Interviewer: The target is a VRR-NUC domain-containing protein from Bacilli: MAGPEKKVENQIKRYLDKLGAYYLKVHGSAFQPAGTPDILACVNGRFVAIEVKRANGGVVSELQKAKLKHIKNSGGVAIVARSVEDVSKMLKYENVV

The starting binder is a nanobody, numbered sequentially along its chain: EVQLQASGGGLVQPGGSLRLSCAASGIIVSDAIMSWYRQAPGKQREVVATIIENGYTKYQDSVEGRFTISRDMAKNTVYLQMNSLKPEDTAVYFCNAYVLLDTFEDYWGQGTQVTVSS

The predicted pose of the binder on its target:
């Protein structure tokens, strides 16, 4: 049975599929920087990084915040998402969709 | 209530053209991800063309350059212009809207048959 965060992640993946986006799920490893966002995507030519949290709660660590800020400052779209609606609203705000 | 009415299918010869129409009510087509799907006998339904809210389009590789998805905002209608039709394009074609109401939901039109044969 998928946990609450995995349920949100699956809904986000379905949305990205409907958009025709290329994306990958980042699985933690010793060779990846700590705080790497959960999903990295190319959506209509934009680099999009999504940190997925469950609908109620979930803490964004200081390291996760720093990575998201770096992505934003580099011209990407950085999203903390507790729902698929969070993703769609941010992509609309950024004129990606 | 969201309703999608697909039309424009028919029988054509290879190399021919058809234009499919999908008239929408209960939503505005620019508020949805609008797609055309097709299903050939014995095969799974597959997406052939998509137009997203801001007008950006995507195509299945096998139809790119031959098919064009578009929309007419005044008529609240989505089109699929199909040129250079091949026998392998024979399928039932379905219009789909993927739209945020309470949650993201799919709405499907009835299929329209496209048959390409000599």
């Amino acid at each position: 049975m998928a946990g609450p965060e995995k349920k949100v992640e699956n809904q986000i993946k379905r949305y990205l599929d409907k958009l025709g986006a290329y994306y990958l799920k980042v699985h933690g490893s010793a060779f990846q920087p700590a705080g790497t966002p959960d999903i990295l995507a190319c959506v209509n030519g934009r680099f999009v990084a999504i940190e997925v949290k469950r609908a109620n709660g979930g803490v964004v660590s200081e390291l996760q915040k720093a990575k998201l800020k770096h992505i934003k400052n580099s011209g990407g779209v950085a999203i903390v998402a507790r729902s698929v609606e969070d993703v769609s609203k941010m992509l609309k705000y950024e004129n990606v969709v | 209530e969201v309703q999608l009415q697909a039309s424009g299918g028919g029988l054509v010869q290879p190399g021919g053209s058809l234009r499919l129409s999908c008239a929408a009510s209960g939503i505005i087509v620019s508020d949805a991800i609008m797609s055309w799907y097709r299903q050939a006998p014995g095969k799974q339904r597959e997406v052939v063309a998509t137009i997203i809210e801001n007008g950006y389009t995507k195509y299945q590789d096998s139809v790119e350059g031959r098919f064009t998805i578009s929309r007419d905002m005044a008529k609240n209608t989505v089109y699929l212009q199909m040129n250079s039709l091949k026998p392998e394009d024979t399928a039932v074609y379905f219009c789909n809207a993927y739209v945020l109401l309470d949650t993201f939901e799919d709405y499907w039109g009835q299929g329209t048959q496209v048959t390409v044969s000599s």

Where do they meet?

Designer: On the target's helical residues R14, Y15, K18, L19, V84, E85, S88 and K92, and its loop residues G20, N44 and N95 to V97. Binder CDR1 and CDR3 face the helices, while CDR2 also reaches the loops. Every structure and binding outcome here is a prediction, with no measurement behind it.

Interviewer: What does E53P do in CDR2?

Designer: It is predicted to bind worse, so the starting design remains our template. The glutamate lies against target K92, and the proline mutant finds no reliable pose. Losing an acid beside that lysine may hurt.

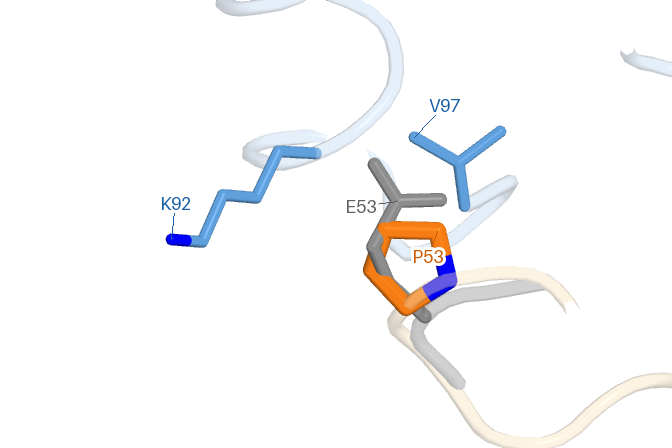
E53P near target K92 and V97, with the old side chain gray, the new one orange and target residues blue. Each close-up shows one of several predicted models, with close polar atoms joined by dashes; only those that persist from model to model count as bonds in the text.

Interviewer: And E53P/Y56Q/N96D/T103G?

Designer: The calculation favors it, and it becomes the template. In CDR3, N96 only grazes target K18, whereas D96 forms a salt bridge with it. In CDR2, Q56 adds a hydrogen bond to target N44. P53 and G103 make no lasting contact. The new charge pair is a plausible contributor, but no mutation can take the credit alone.

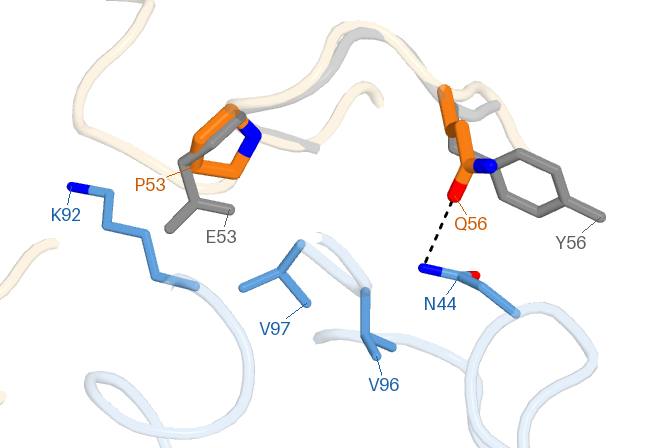
Y56Q and E53P with target N44, K92, V96 and V97.

Interviewer: What about I33V/N54L/Y98F/D106L?

Designer: It is predicted to bind far more weakly, with no dependable pose. In the template, CDR1's I33 rests on target Y15, K18 and L19, and N54 hydrogen-bonds to the backbone of target V96. CDR3's Y98 covers target R14, Y15 and K18, while D106 pairs with both basic residues. Leucine can replace neither polar interaction, though any of the mutations could be responsible.

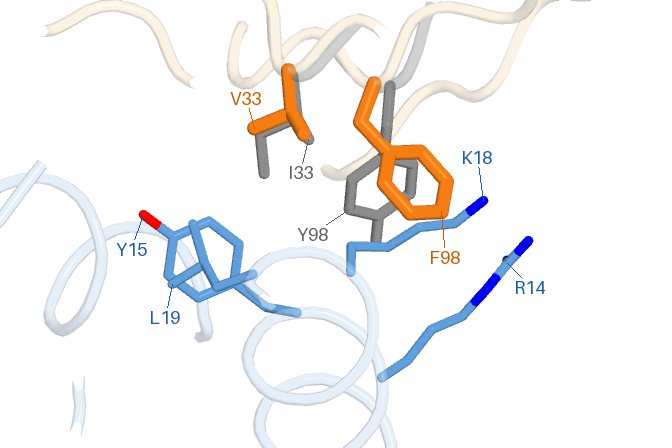
Y98F and I33V overlaid on the template's pose, with target R14, Y15, K18 and L19.

Interviewer: Y98H by itself?

Designer: Strongly disfavored by the calculation, and no convincing complex emerges. Histidine's smaller, more polar ring probably cannot match tyrosine's coverage of target Y15 and the long stems of R14 and K18.

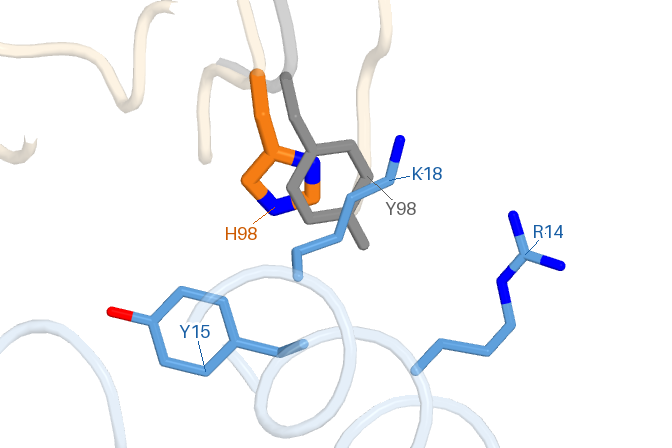
Y98H with target R14, Y15 and K18.

Interviewer: How does I33R/N54S/D96N/Y98L fare?

Designer: It is far inferior by the score, with its placement uncertain. It puts a positive charge near target K18, neutralizes that lysine's partner D96, shortens the backbone-binding N54 and removes the ring at 98. These effects cannot be separated.

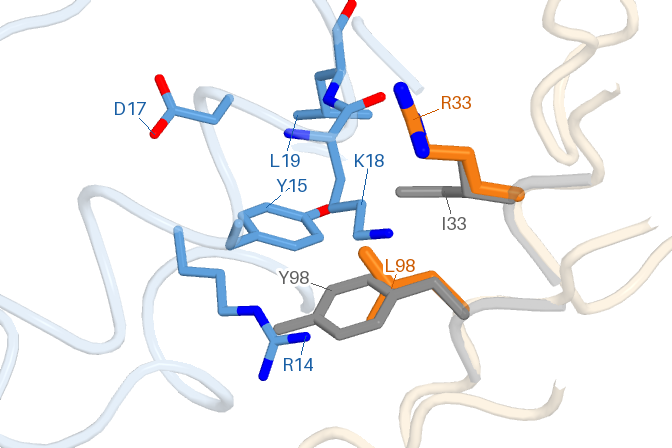
I33R and Y98L overlaid on the template's pose, with target R14, Y15, D17, K18 and L19.

Interviewer: What happens with I52M in CDR2?

Designer: Predicted binding is worse. Methionine reaches target L19 as well as V97, but its neighbors rearrange. Binder N54 trades the backbone of target V96 for those of N95 and V97, Q56 loses its hydrogen bond, and I33 leaves target K18. The longer side chain may crowd this spot.

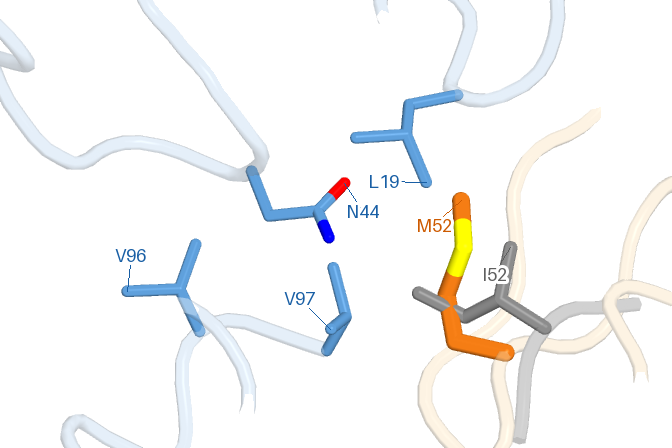
I52M with target L19, N44, V96 and V97.

Interviewer: And I33P?

Designer: That is computed to be highly unfavorable, without a trustworthy pose. Proline likely gives up isoleucine's reach across target Y15, K18 and L19, and it may also distort CDR1.

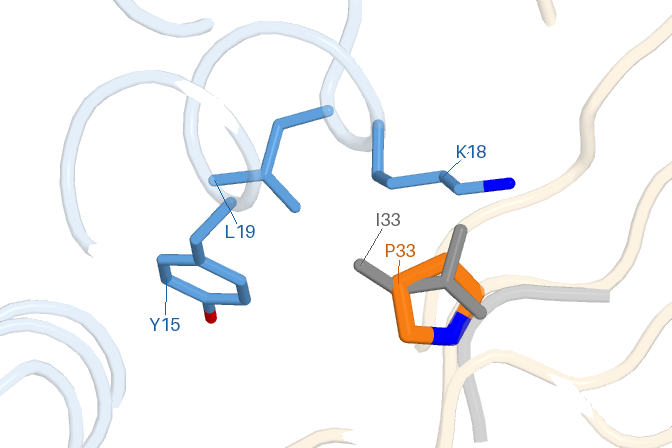
I33P with target Y15, K18 and L19.

Interviewer: What of F104D in CDR3?

Designer: The mutant is predicted to bind much worse, and its position is unresolved. Phenylalanine lies on target Y15, V84 and S88. A short, charged aspartate presumably suits that largely nonpolar patch poorly.

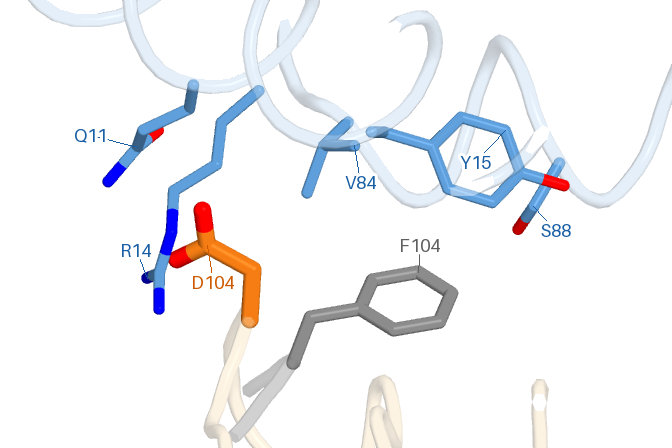
F104D with target Q11, R14, Y15, V84 and S88.

Interviewer: How about I33T?

Designer: The calculation heavily disfavors it and yields no clear pose. Threonine keeps isoleucine's branching but is smaller and polar, which suggests that branching alone is insufficient against target Y15, K18 and L19.

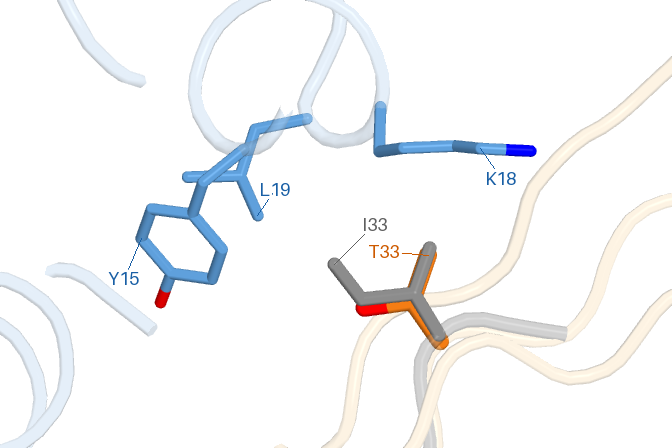
I33T overlaid on the template's pose, with target Y15, K18 and L19.

Interviewer: What does L100S/D102G do in CDR3?

Designer: It is predicted to bind more tightly and is the new template. Leucine merely rests against target E85, while serine also hydrogen-bonds to it, and binder F104 now touches E85 too. A hydroxyl seems a better neighbor for that acid. Position 102 has no stable contact either way, but glycine could help by changing the loop's flexibility or charge.

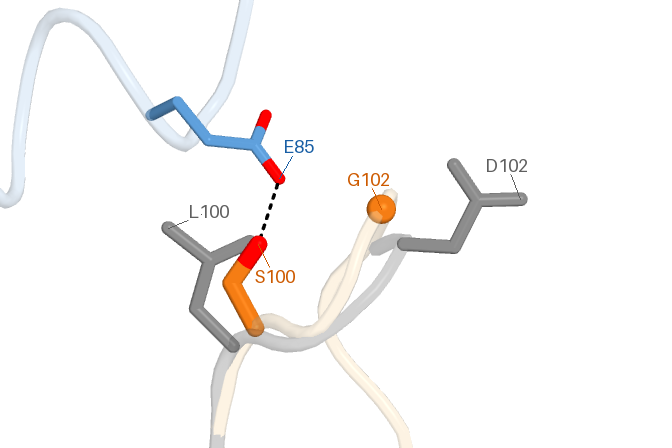
L100S and D102G with target E85.

Interviewer: Then S100N?

Designer: It is inferior by the score. Asparagine loses the hydrogen bond and only brushes target E85, and binder F104 loses its contact there too. Serine's short reach may matter as much as its polarity.

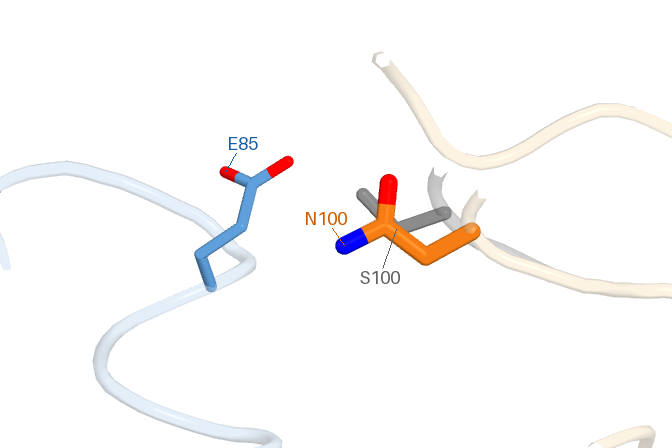
S100N with target E85.

Interviewer: And I52V/S100A/G103E/F104L?

Designer: Weaker binding is predicted. E103 gains a salt bridge to target K7 and a hydrogen bond to Q11. A100 moves onto target Y15 and V84, L104 shifts toward Q11 and R14, and V52 loses target L19. Meanwhile, the hydrogen bond to target E85 and both of binder D106's salt bridges disappear. The new contacts apparently fail to compensate.

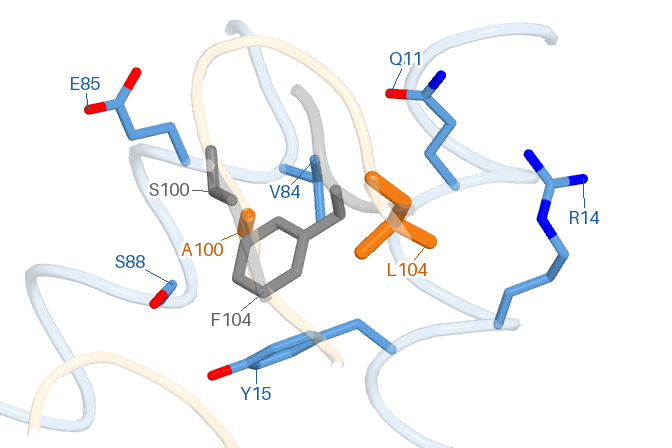
F104L and S100A with target Q11, R14, Y15, V84, E85 and S88.

Interviewer: What about Q56Y, restoring the original residue?

Designer: It is computed to be favorable and is carried forward. Tyrosine stays against target N44 but gives up glutamine's hydrogen bond. Its broad ring may simply fit better, although the contacts don't establish why.

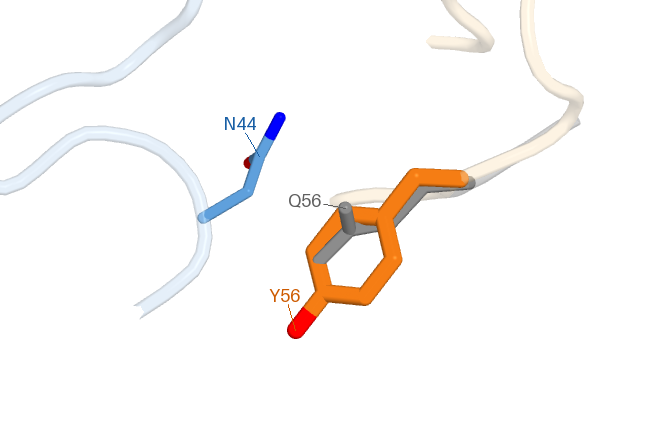
Q56Y with target N44.

Interviewer: And I52V alone?

Designer: This mutant is superior by the score, so it takes over as template. Valine keeps isoleucine's contacts with target L19 and V97, and binder P53 now settles against V97. Together with the methionine result, this suggests a compact side chain lets CDR2 sit closer.

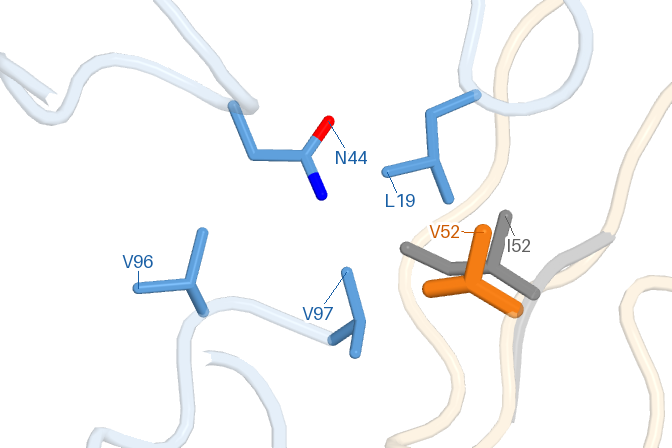
I52V with target L19, N44, V96 and V97.

Interviewer: What comes of F104V?

Designer: Binding is predicted to be much weaker. Valine leaves target Y15, V84, E85 and S88 and touches only Q11. Binder S100 switches its hydrogen bond from target E85 to S88, and P53 loses target K92. Being hydrophobic seems insufficient here without the ring's size and shape.

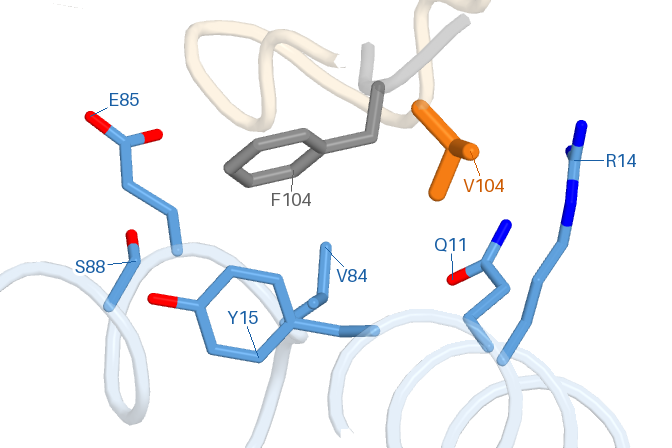
F104V with target Q11, R14, Y15, V84, E85 and S88.

Interviewer: How does D31S/V52M/P53D/D96N do?

Designer: It is strongly disfavored by the calculation, with no credible pose. CDR1's D31 only skims target K92, but the other mutations alter the packing on target L19, K92 and V97 and remove a charged partner of K18. The blame cannot be assigned to one.

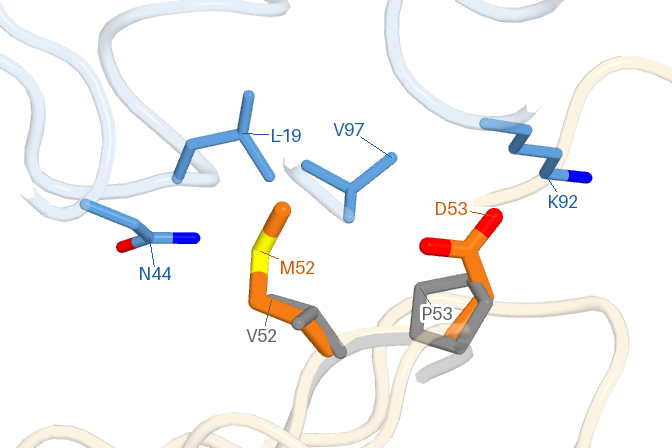
V52M and P53D overlaid on the template's pose, with target L19, N44, K92 and V97.

Interviewer: And I33L/P53D?

Designer: Far worse binding is predicted, again without a settled pose. Leucine changes the shape presented to target Y15, K18 and L19. Aspartate could in principle pair with target K92, but it puts a charge where proline meets V97. Either mutation could explain the loss.

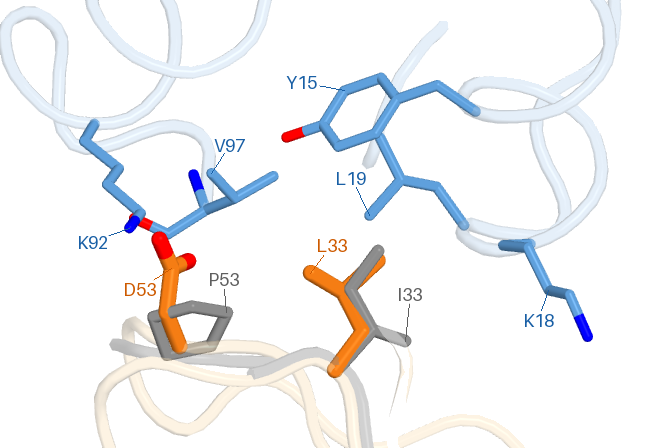
I33L and P53D overlaid on the template's pose, with target Y15, K18, L19, K92 and V97.

Interviewer: Which design comes out best overall?

Designer: The one carrying I52V/E53P/N96D/L100S/D102G/T103G. It is predicted to bind far better than the start, with moderate confidence in the modelled interface. Its sequence is: EVQLQASGGGLVQPGGSLRLSCAASGIIVSDAIMSWYRQAPGKQREVVATIVPNGYTKYQDSVEGRFTISRDMAKNTVYLQMNSLKPEDTAVYFCDAYVSLGGFEDYWGQGTQVTVSS

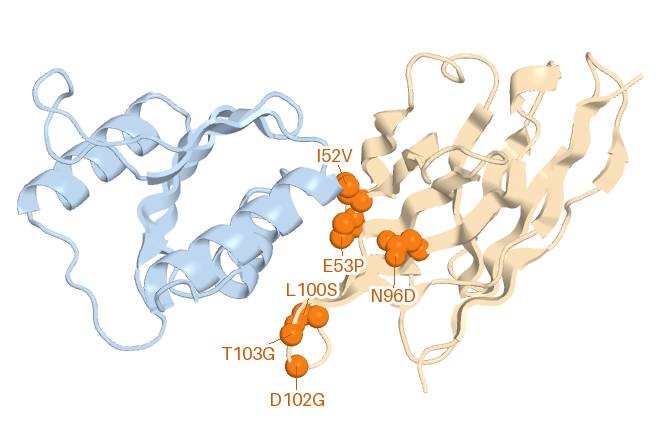
The final complex, with the target pale blue, the binder pale orange and side chains that differ from the start as orange spheres.

Interviewer: So what does this target want from a binder?

Designer: The predictions favor isoleucine at binder position 33 and large aromatics at 98 and 104, surrounding target Y15. They favor acids at 96 and 106 facing target K18 and R14, with framework Y37 also hydrogen-bonding to K18, and a small hydroxyl at 100 for target E85.

In CDR2, they favor compact valine at 52 against target L19 and V97, and tyrosine at 56 against N44, with N54 retained to bond to the target's backbone. P53, G102 and G103 belong to favored combinations, but none is shown to help alone, and E53P alone is disfavored.

The predictions argue against smaller or more polar residues at 33, 98 and 104, a longer chain at 52, and new polar contacts that come at the expense of the salt bridges to target R14 and K18.